The target is a type II toxin-antitoxin system mRNA interferase toxin of the RelE/StbE family, from the Patescibacteria group.

Target sequence: MHLRTLTVRLKMSSIKSKRIEFTNLFNKQRDSAPLDVKIAFRDALELFLEHPTHAALRNHTLAGKYAGVHSIDVTADWRALYRKESEQIIFVALGTHAELYG

Starting nanobody, numbered sequentially along the chain: EVQLVESGGGLVQPGGSLRLSCAASGRIDGIGYMGWYRQAPGKGRELVAGIRIRDGDTGYADSVKGRFTISRDNAKNTLYLQMNSLRPEDTAVYYCAFSPGRYTSGGILSFKYWGQGTLVTVSS

Predicted starting complex, target first:
């Protein structure tokens, strides 16, 4: 499996910027997702870049096997998972609640 | 507040073309989407094409990319789906749908308004 990283500079903060990266697994999950989930993730990512703590995202940390991982809502049932590092944010998984936690 | 009425479905041979229309009553604006879902017998609903209201950006399911074109006529308050090179697997009830915003209690994207559907049958 190949890791692939895409860098996106945060434009809403001229004082501070973080790279946004996506793993190869995330990209495969996104590319195989239904169209409405792809659109919803694009909108969720735009909201995250503008207002990462916006209530609609329900941005929160996870526990257990996902300790140190964050979750944001994409649709009612779909979640995007990311790790937060000092200079980057890495999206690591996209799936339904059952697929990710079941 | 918003009503959607599809038309243009029918029987067509494989390789044929059909244009679906969705007339909207009420104001179609905001930061959300319009789109076309389809549902084949015994299957779940699938979004096949979407258009972002604010800028007209479009998206397509892989199964229809290159064959279907979504477009919108703002003056007529109407959404279209041009379907070319039709295949038997495109047979479904097609629904027009509208989401007025990006953020709802049901998630980032949630289509609130739906038409009654129009049947497309592709058969020799």
């Amino acid at each position: 499996m190949h890791l692939r990283t895409l860098t996106v500079r945060l434009k809403m903060s001229s004082i501070k910027s973080k790279r946004i990266e996506f793993t190869n697994l995330f990209n495969k999950q996104r590319d195989s997702a239904p169209l409405d989930v792809k659109i919803a993730f694009r909108d969720a990512l735009e909201l995250f870049l503008e207002h990462p703590t916006h209530a609609a995202l329900r941005n929160h940390t996870l526990a257990g096997k996902y300790a140190g991982v964050h979750s944001i809502d994409v649709t009612a049932d779909w979640r995007a998972l990311y790790r937060k590092e000092s200079e980057q944010i890495i999206f690591v998984a996209l799936g339904t609640h059952a697929e990710l936690y079941g | 507040e918003v009503q959607l009425v599809e038309s243009g479905g029918g029987l067509v041979q494989p390789g044929g073309s059909l244009r679906l229309s969705c007339a909207a009553s009420g104001r179609i604006d905001g930061i959300g989407y319009m789109g076309w879902y389809r549902q084949a017998p015994g299957k779940g609903r699938e979004l096949v094409a979407g258009i972002r209201i604010r800028d007209g950006d479009t998206g397509y399911a892989d199964s229809v990319k290159g064959r279907f074109t979504i477009s919108r006529d703002n003056a007529k308050n109407t959404l279209y789906l041009q379907m070319n090179s039709l295949r038997p697997e495109d047979t479904a009830v097609y629904y027009c749908a509208f989401s007025p915003g990006r953020y709802t209690s049901g998630g980032i994207l949630s289509f609130k308004y739906w038409g009654q559907g129009t049947l497309v049958t592709v058969s020799s």

Every structure and outcome here is a prediction, with no binding experiment behind it.

What happens with phenylalanine in place of the binder's Tyr33 and alanine in place of Gly106? The variant is predicted to bind much more weakly. Tyr33, in CDR1, hydrogen-bonds to the target's Arg42 and Asp43, while Gly106, in CDR3, pairs its backbone with the target's Ala76. Losing the hydroxyl or restricting the loop could each hurt, but the variant cannot be placed reliably, so the cause stays open.

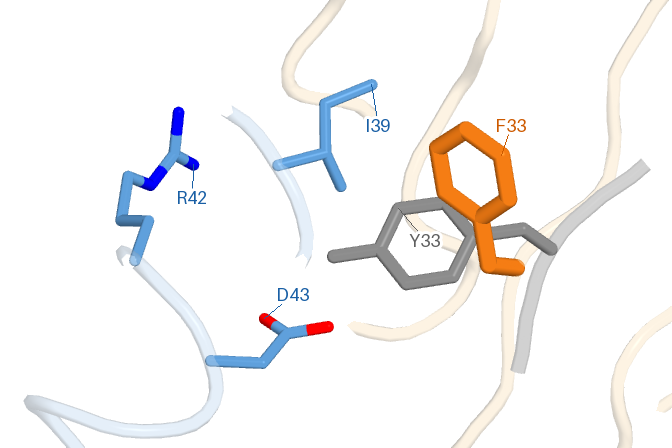
Phenylalanine (orange) in place of Tyr33 (gray), with the target's Ile39, Arg42 and Asp43 (blue). Throughout, dashed lines are the polar contacts of just the one model drawn; the discussion ignores those that don't recur across predictions.

How about aspartate in place of Gly30 in CDR1, with threonine in place of Leu109 in CDR3? The modelled interaction gets weaker. Position 30 makes no lasting contact either way. Leucine rests against the target's Asp36, Ile39 and Ala40, whereas threonine keeps only Ala40 and adds a hydrogen bond to Asp43, which may not repay the lost packing.

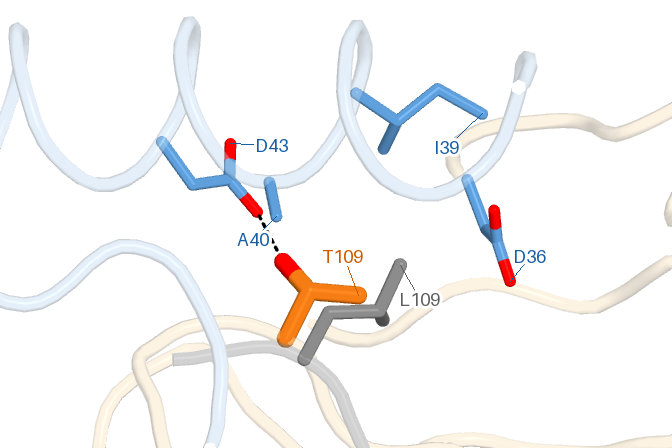
Threonine in place of Leu109, with the target's Asp36, Ile39, Ala40 and Asp43.

What does histidine in place of Tyr33 do? This swap is predicted to be beneficial, and the variant becomes the working design. Histidine still meets the target's Ile39 and hydrogen-bonds to Arg42 and Asp43, though both it and the binder's Arg102 give up packing against Asp43. In CDR2, Arg52 gains a salt bridge to the target's Asp43, and Arg54 one to its Glu46. The smaller polar ring perhaps lets these charges approach.

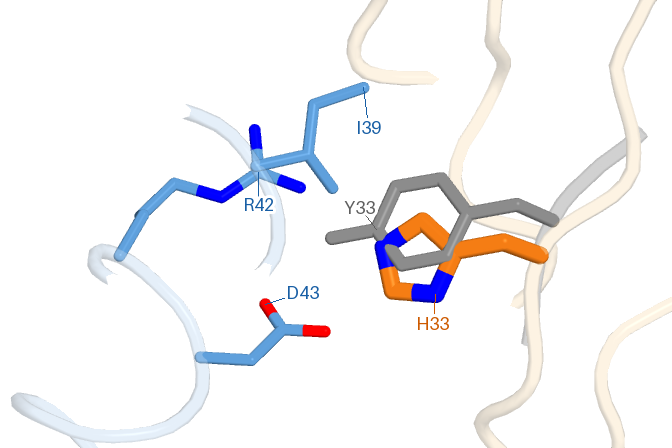
Histidine in place of Tyr33, with the target's Ile39, Arg42 and Asp43.

What if we put alanine in place of Gly32 in CDR1 and glutamate in place of Leu109? The pair is predicted to be roughly neutral and is not kept. Neither new residue holds a contact, and the binder shifts: His33 loses its bond to the target's Arg42, and Ile108 leaves the target's Ala44. The contacts do not explain why these losses cost so little.

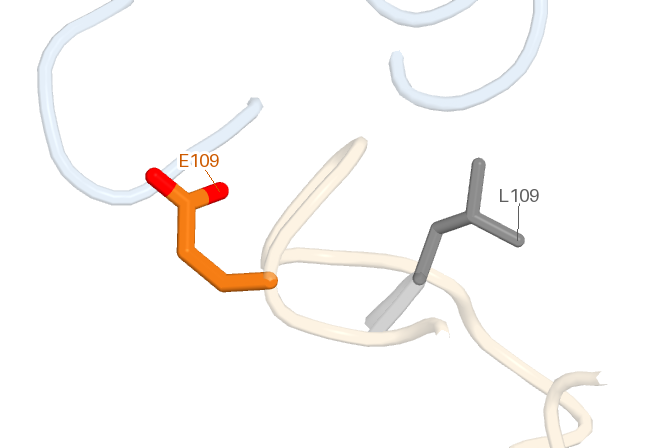
Glutamate in place of Leu109, with the earlier binder overlaid on the new pose.

And proline in place of Ile108, in CDR3? The predicted effect is negative. Isoleucine lies against the target's Asp43, Ala44, Ala56 and Leu57, and its backbone hydrogen-bonds to that of the target's Val74. Proline, which is shorter and has no amide hydrogen to donate, keeps none of this here, a likely reason for the result.

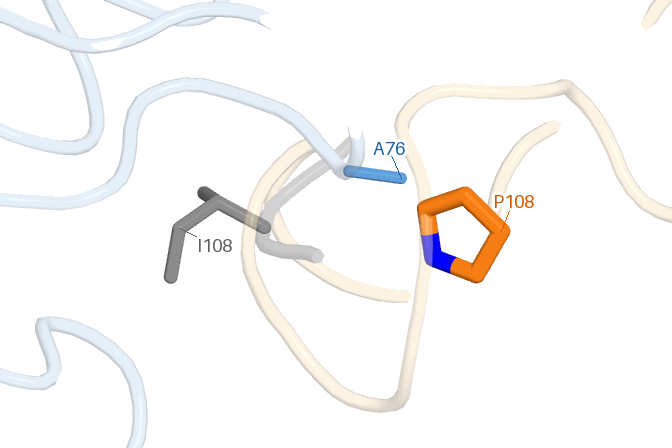
Proline in place of Ile108 near the target's Ala76, with the earlier binder overlaid on the new pose.

What comes of tyrosine in place of Gly101, also in CDR3, together with proline in place of Ile108? This variant is predicted to bind more weakly than the working design. The binder moves, the isoleucine's contacts vanish again, and the tyrosine, like the glycine before it, finds no steady partner.

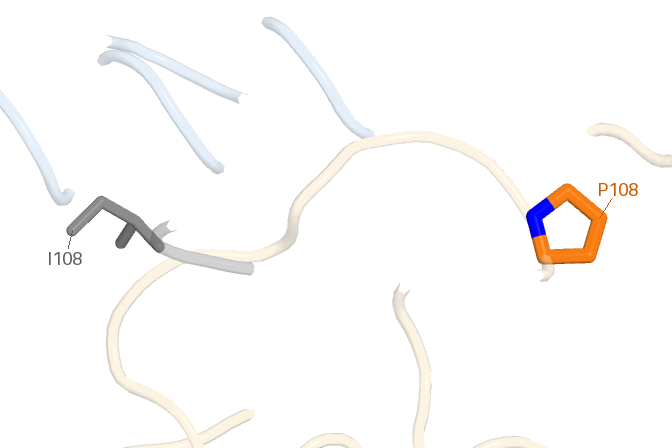
Proline in place of Ile108, with the earlier binder overlaid on this variant's pose.

How does isoleucine in place of Leu109 fare? The modelled interaction weakens. The side chain leaves the target's Asp36, Ile39 and Ala40 for Thr75. Neighbouring Ile108 comes away from the target's Asp43 and Ala44, and His33 loses its bond to the target's Arg42. The two isomers are similarly hydrophobic, so shape is the likely issue: isoleucine branches right beside the backbone.

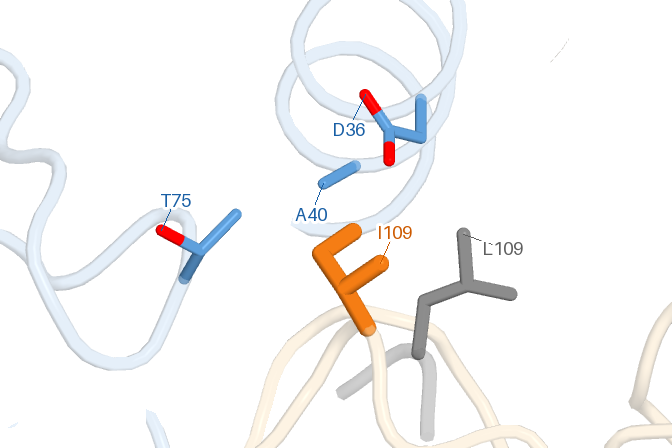
Isoleucine in place of Leu109, overlaid in the new pose, with the target's Asp36, Ala40 and Thr75.

What about alanine in place of Gly32 with proline in place of Ile108? The variant is predicted to bind more tightly, and both swaps join His33 in the working design. Proline trades the isoleucine's contacts for the target's Thr75. The binder's Asp55 gains a salt bridge to the target's Arg42, and Tyr103 a hydrogen bond to its Glu50, although His33 releases Arg42 and Leu109 leaves the target's Asp36.

Since proline alone is predicted to be deleterious, the alanine makes the difference in this pairing. It has no stable contact of its own, so it may act by shaping the loops.

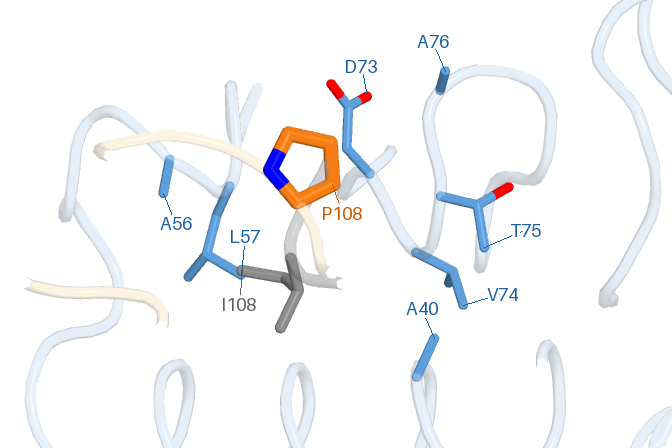
Proline in place of Ile108, with the target's Ala40, Ala56, Leu57 and Asp73 through Ala76.

What follows from methionine in place of Arg52 and isoleucine in place of Tyr103? The predicted effect is strongly negative. Methionine lies against the target's Ile39 and Arg42 but cannot replace arginine's salt bridges to Asp43 and Glu46. In CDR3, tyrosine bonds to the target's Glu50 and meets its His51 and His54, whereas isoleucine only grazes the target's Leu47 and Glu50. Either loss could be responsible.

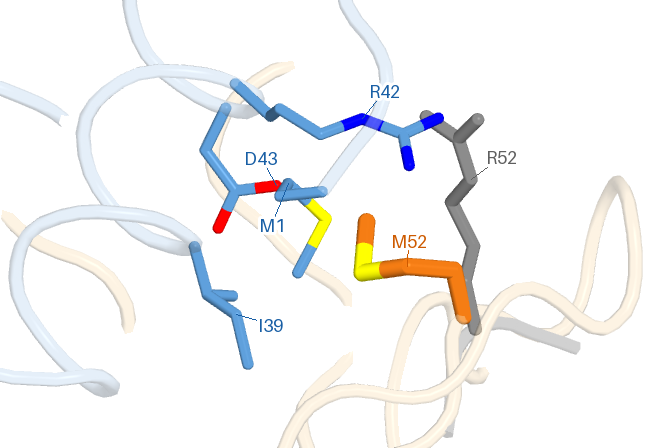
Methionine in place of Arg52, overlaid in the new pose, with the target's Met1, Ile39, Arg42 and Asp43.

How does CDR3 take phenylalanine in place of Gly106 and arginine in place of Phe111? The modelled interaction gets far weaker. Glycine skims the target's Ala56, and the new ring adds only glancing contact with Thr75 and Ala76. Position 111 loses its faint touch on the target's Asp36. As the binder shifts, its His33, Tyr37 and Asp55 lose contacts with the target's Ile39, Asp36 and Arg42, respectively, suggesting a disturbance well beyond the loop.

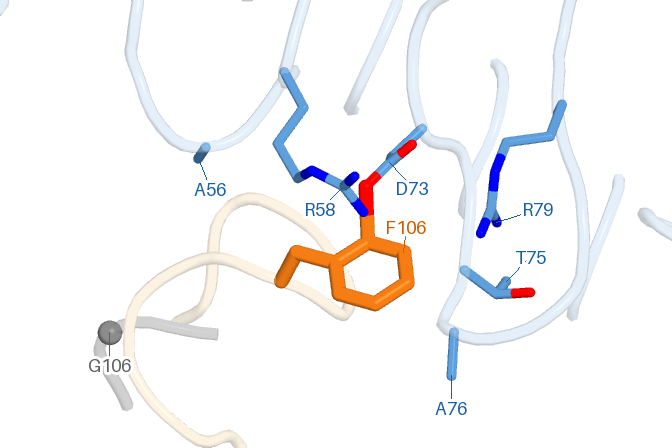
Phenylalanine in place of Gly106, overlaid in the new pose, with target residues including Ala56, Thr75 and Ala76.

What would you expect from glutamine in place of Arg52? Binding is predicted to be much weaker. Glutamine hydrogen-bonds to the target's Arg42 and removes the positive charge beside it, but forfeits the salt bridges to Asp43 and Glu46. New contacts from the binder's Arg102 to those same acids do not compensate. This single swap suggests that arginine's bridges are worth more than the nearby repulsion costs.

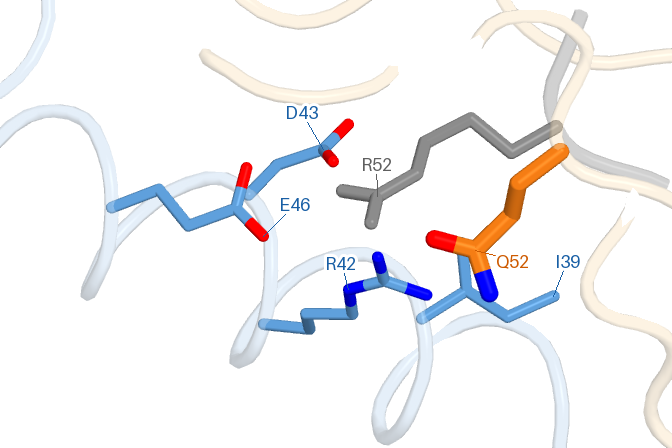
Glutamine in place of Arg52, with the target's Ile39, Arg42, Asp43 and Glu46.

And tyrosine in place of Arg52, with tryptophan in place of Leu109? Together they are predicted to be highly deleterious. Tyrosine exchanges the salt bridges for packing against the target's Met1, Ile39 and Arg42. Tryptophan, possibly too bulky, loses leucine's hold on the target's Ile39 and Ala40. The binder's Tyr37 and Tyr103 also lose hydrogen bonds, and its Arg54 ends up near the like-charged Arg42 of the target.

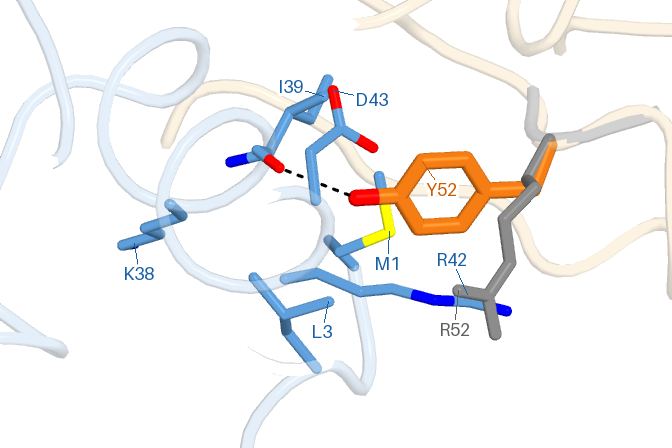
Tyrosine in place of Arg52, overlaid in the new pose, with target residues including Met1, Ile39 and Arg42.

Where does threonine in place of Arg52 lead, alongside valine in place of Gly106? The variant is predicted to bind far more weakly. No dependable pose emerges, so we can only infer a reason: threonine cannot make arginine's salt bridges, and valine may resist a backbone shape that glycine allows.

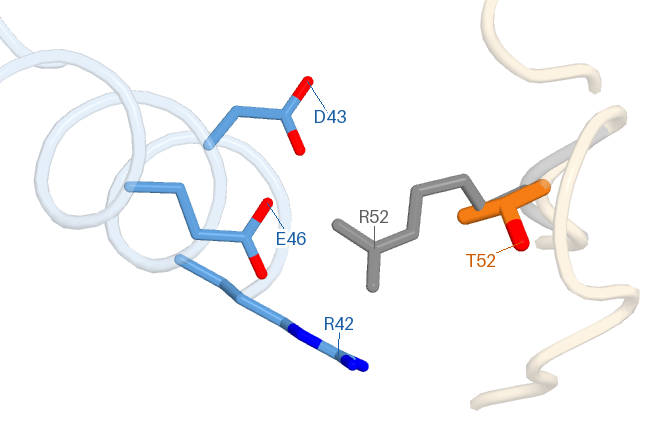
Threonine in place of Arg52, overlaid on the working design's pose, with the target's Arg42, Asp43 and Glu46.

What of serine in place of His33 and asparagine in place of Arg52? The predicted effect is large and negative. Both original residues engage the target's Asp43, and shorter, neutral replacements may fail to hold it. The variant's placement is too uncertain to check this.

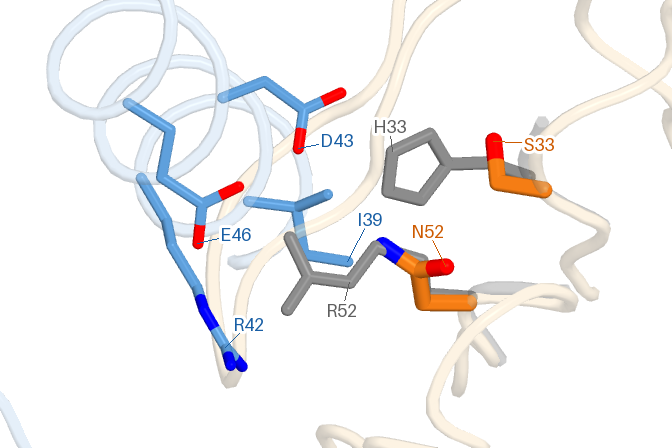
Serine in place of His33 and asparagine in place of Arg52, overlaid on the working design's pose, with the target's Ile39, Arg42, Asp43 and Glu46.

What does tyrosine in place of Gly101 do by itself? The swap is predicted to be deleterious. Neither residue engages the target consistently, so the contacts offer no explanation.

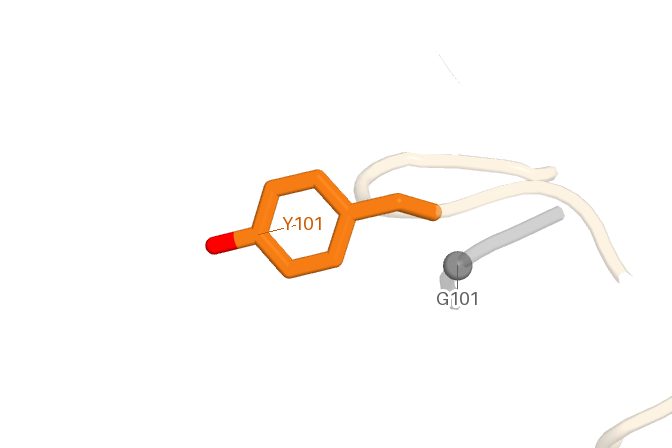
Tyrosine in place of Gly101, with no target residue near enough to draw.

How about asparagine in place of Asp55 and phenylalanine in place of Tyr103? The modelled interaction weakens sharply. Asparagine merely brushes the target's Arg42, where aspartate forms a salt bridge. Phenylalanine has no hydroxyl for the target's Glu50 and moves from its His51 and His54 to its Leu47. The binder's Pro108 also leaves the target's Thr75. Each swap removes a polar link, and we cannot divide the blame.

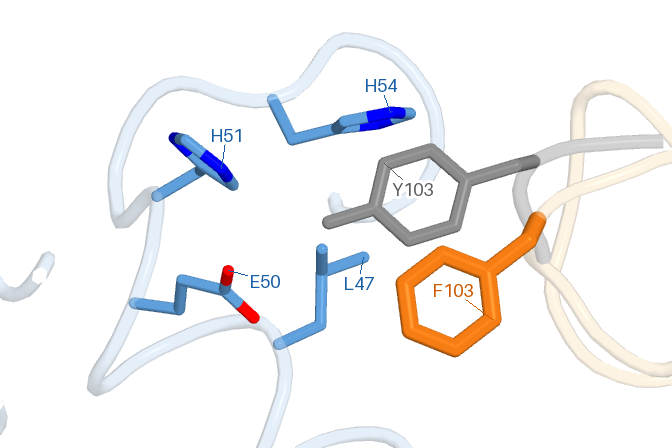
Phenylalanine in place of Tyr103, with the target's Leu47, Glu50, His51 and His54.

What happens with aspartate in place of Leu109? This variant is predicted to bind more weakly. Packing against the target's Ile39 and Ala40 disappears, the binder's His33 also leaves Ile39, and Tyr103 loses its bond to the target's Glu50. A short, charged side chain seems a poor match for this nonpolar patch, though the neutral result with glutamate and Ala32 warns against blaming charge alone.

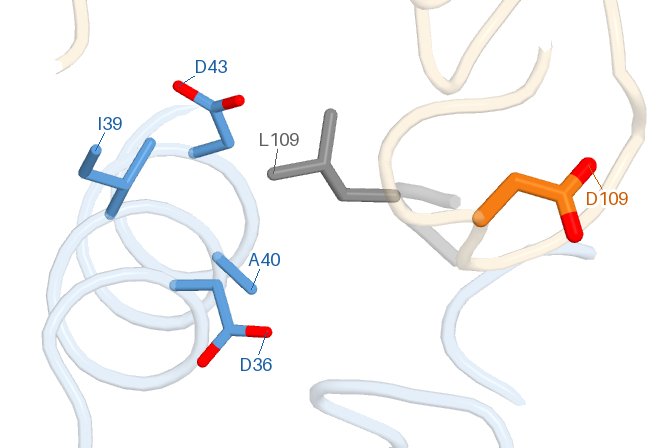
Aspartate in place of Leu109, with the target's Asp36, Ile39, Ala40 and Asp43.

And threonine in place of Pro100 in CDR3, with tyrosine in place of Gly101? The modelled interaction gets stronger, and both swaps are kept. Position 100 still makes no steady contact, and tyrosine only grazes the target's Asp43, but the binder resettles. Its Ser105 meets the target's Arg58, and the backbone of Gly106 hydrogen-bonds to the target's Asp73 and Ala76. In exchange, Tyr103 and Pro108 let go of the target's Glu50 and Thr75. Given the result for tyrosine alone, replacing the rigid proline may free the loop to accommodate it, although threonine is never tried by itself.

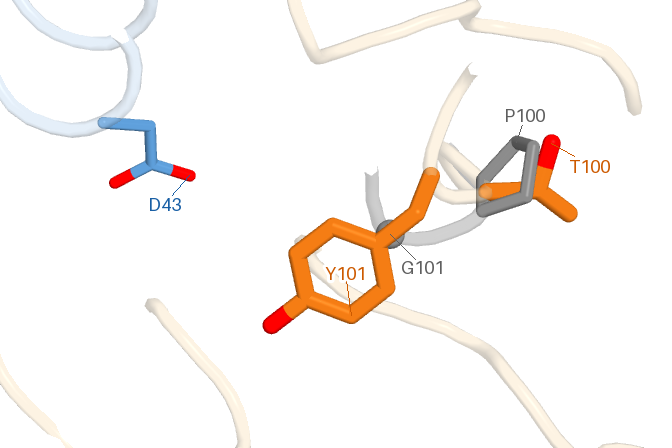
Threonine in place of Pro100 and tyrosine in place of Gly101, with the target's Asp43.

This last variant is the best overall. It carries Ala32, His33, Thr100, Tyr101 and Pro108, has a confidently modelled interface, and is predicted to bind much more tightly than the starting nanobody.

Final sequence: EVQLVESGGGLVQPGGSLRLSCAASGRIDGIAHMGWYRQAPGKGRELVAGIRIRDGDTGYADSVKGRFTISRDNAKNTLYLQMNSLRPEDTAVYYCAFSTYRYTSGGPLSFKYWGQGTLVTVSS

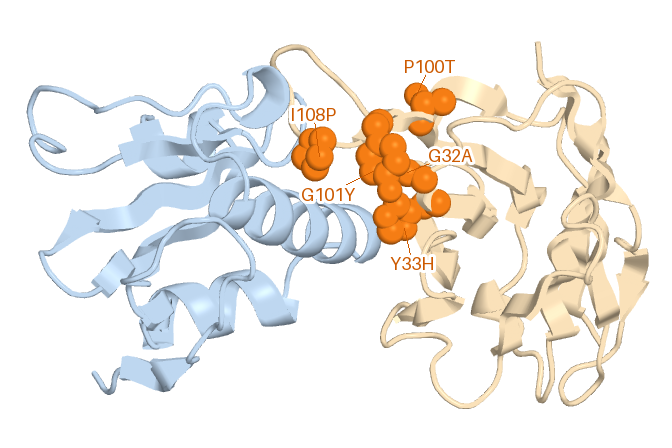
The final complex, with the target pale blue, the binder pale orange and the side chains that differ from the start as orange spheres.

So what does this target want from a binder? The predictions favor matching charges along the target helix that bears Arg42, Asp43 and Glu46. The binder's Arg52 and Arg54 bridge to the acids, while its Asp55 and Asp57 bridge to the arginine. Every variant that replaces Arg52 is predicted to bind far more weakly. Nearby, position 33 does best with histidine, a compact ring that can both lie against the target's Ile39 and hydrogen-bond to Asp43.

They also favor well-fitted packing beside those charges. The binder's Leu109 covers the target's Ile39, Ala40 and Asp43, and Pro108 sits against its Asp43 and Ala44. From the binder's framework, Tyr37 bonds to the target's Asp36 and Leu47 meets its Leu35 and Asp36, though neither framework residue is varied. Glycine appears to suit binder positions 106 and 107, whose backbones bond to the target's Asp73, Ala76 and Ala56.

The predictions argue against neutralizing the CDR2 charges at 52 and 55 or enlarging Gly106, though the evidence at 55 and 106 comes only from paired swaps. No variant replacing Leu109 brings a predicted gain. They also argue against judging a loop swap in isolation: Pro108 is favored here only with Ala32, and Tyr101 only with Thr100.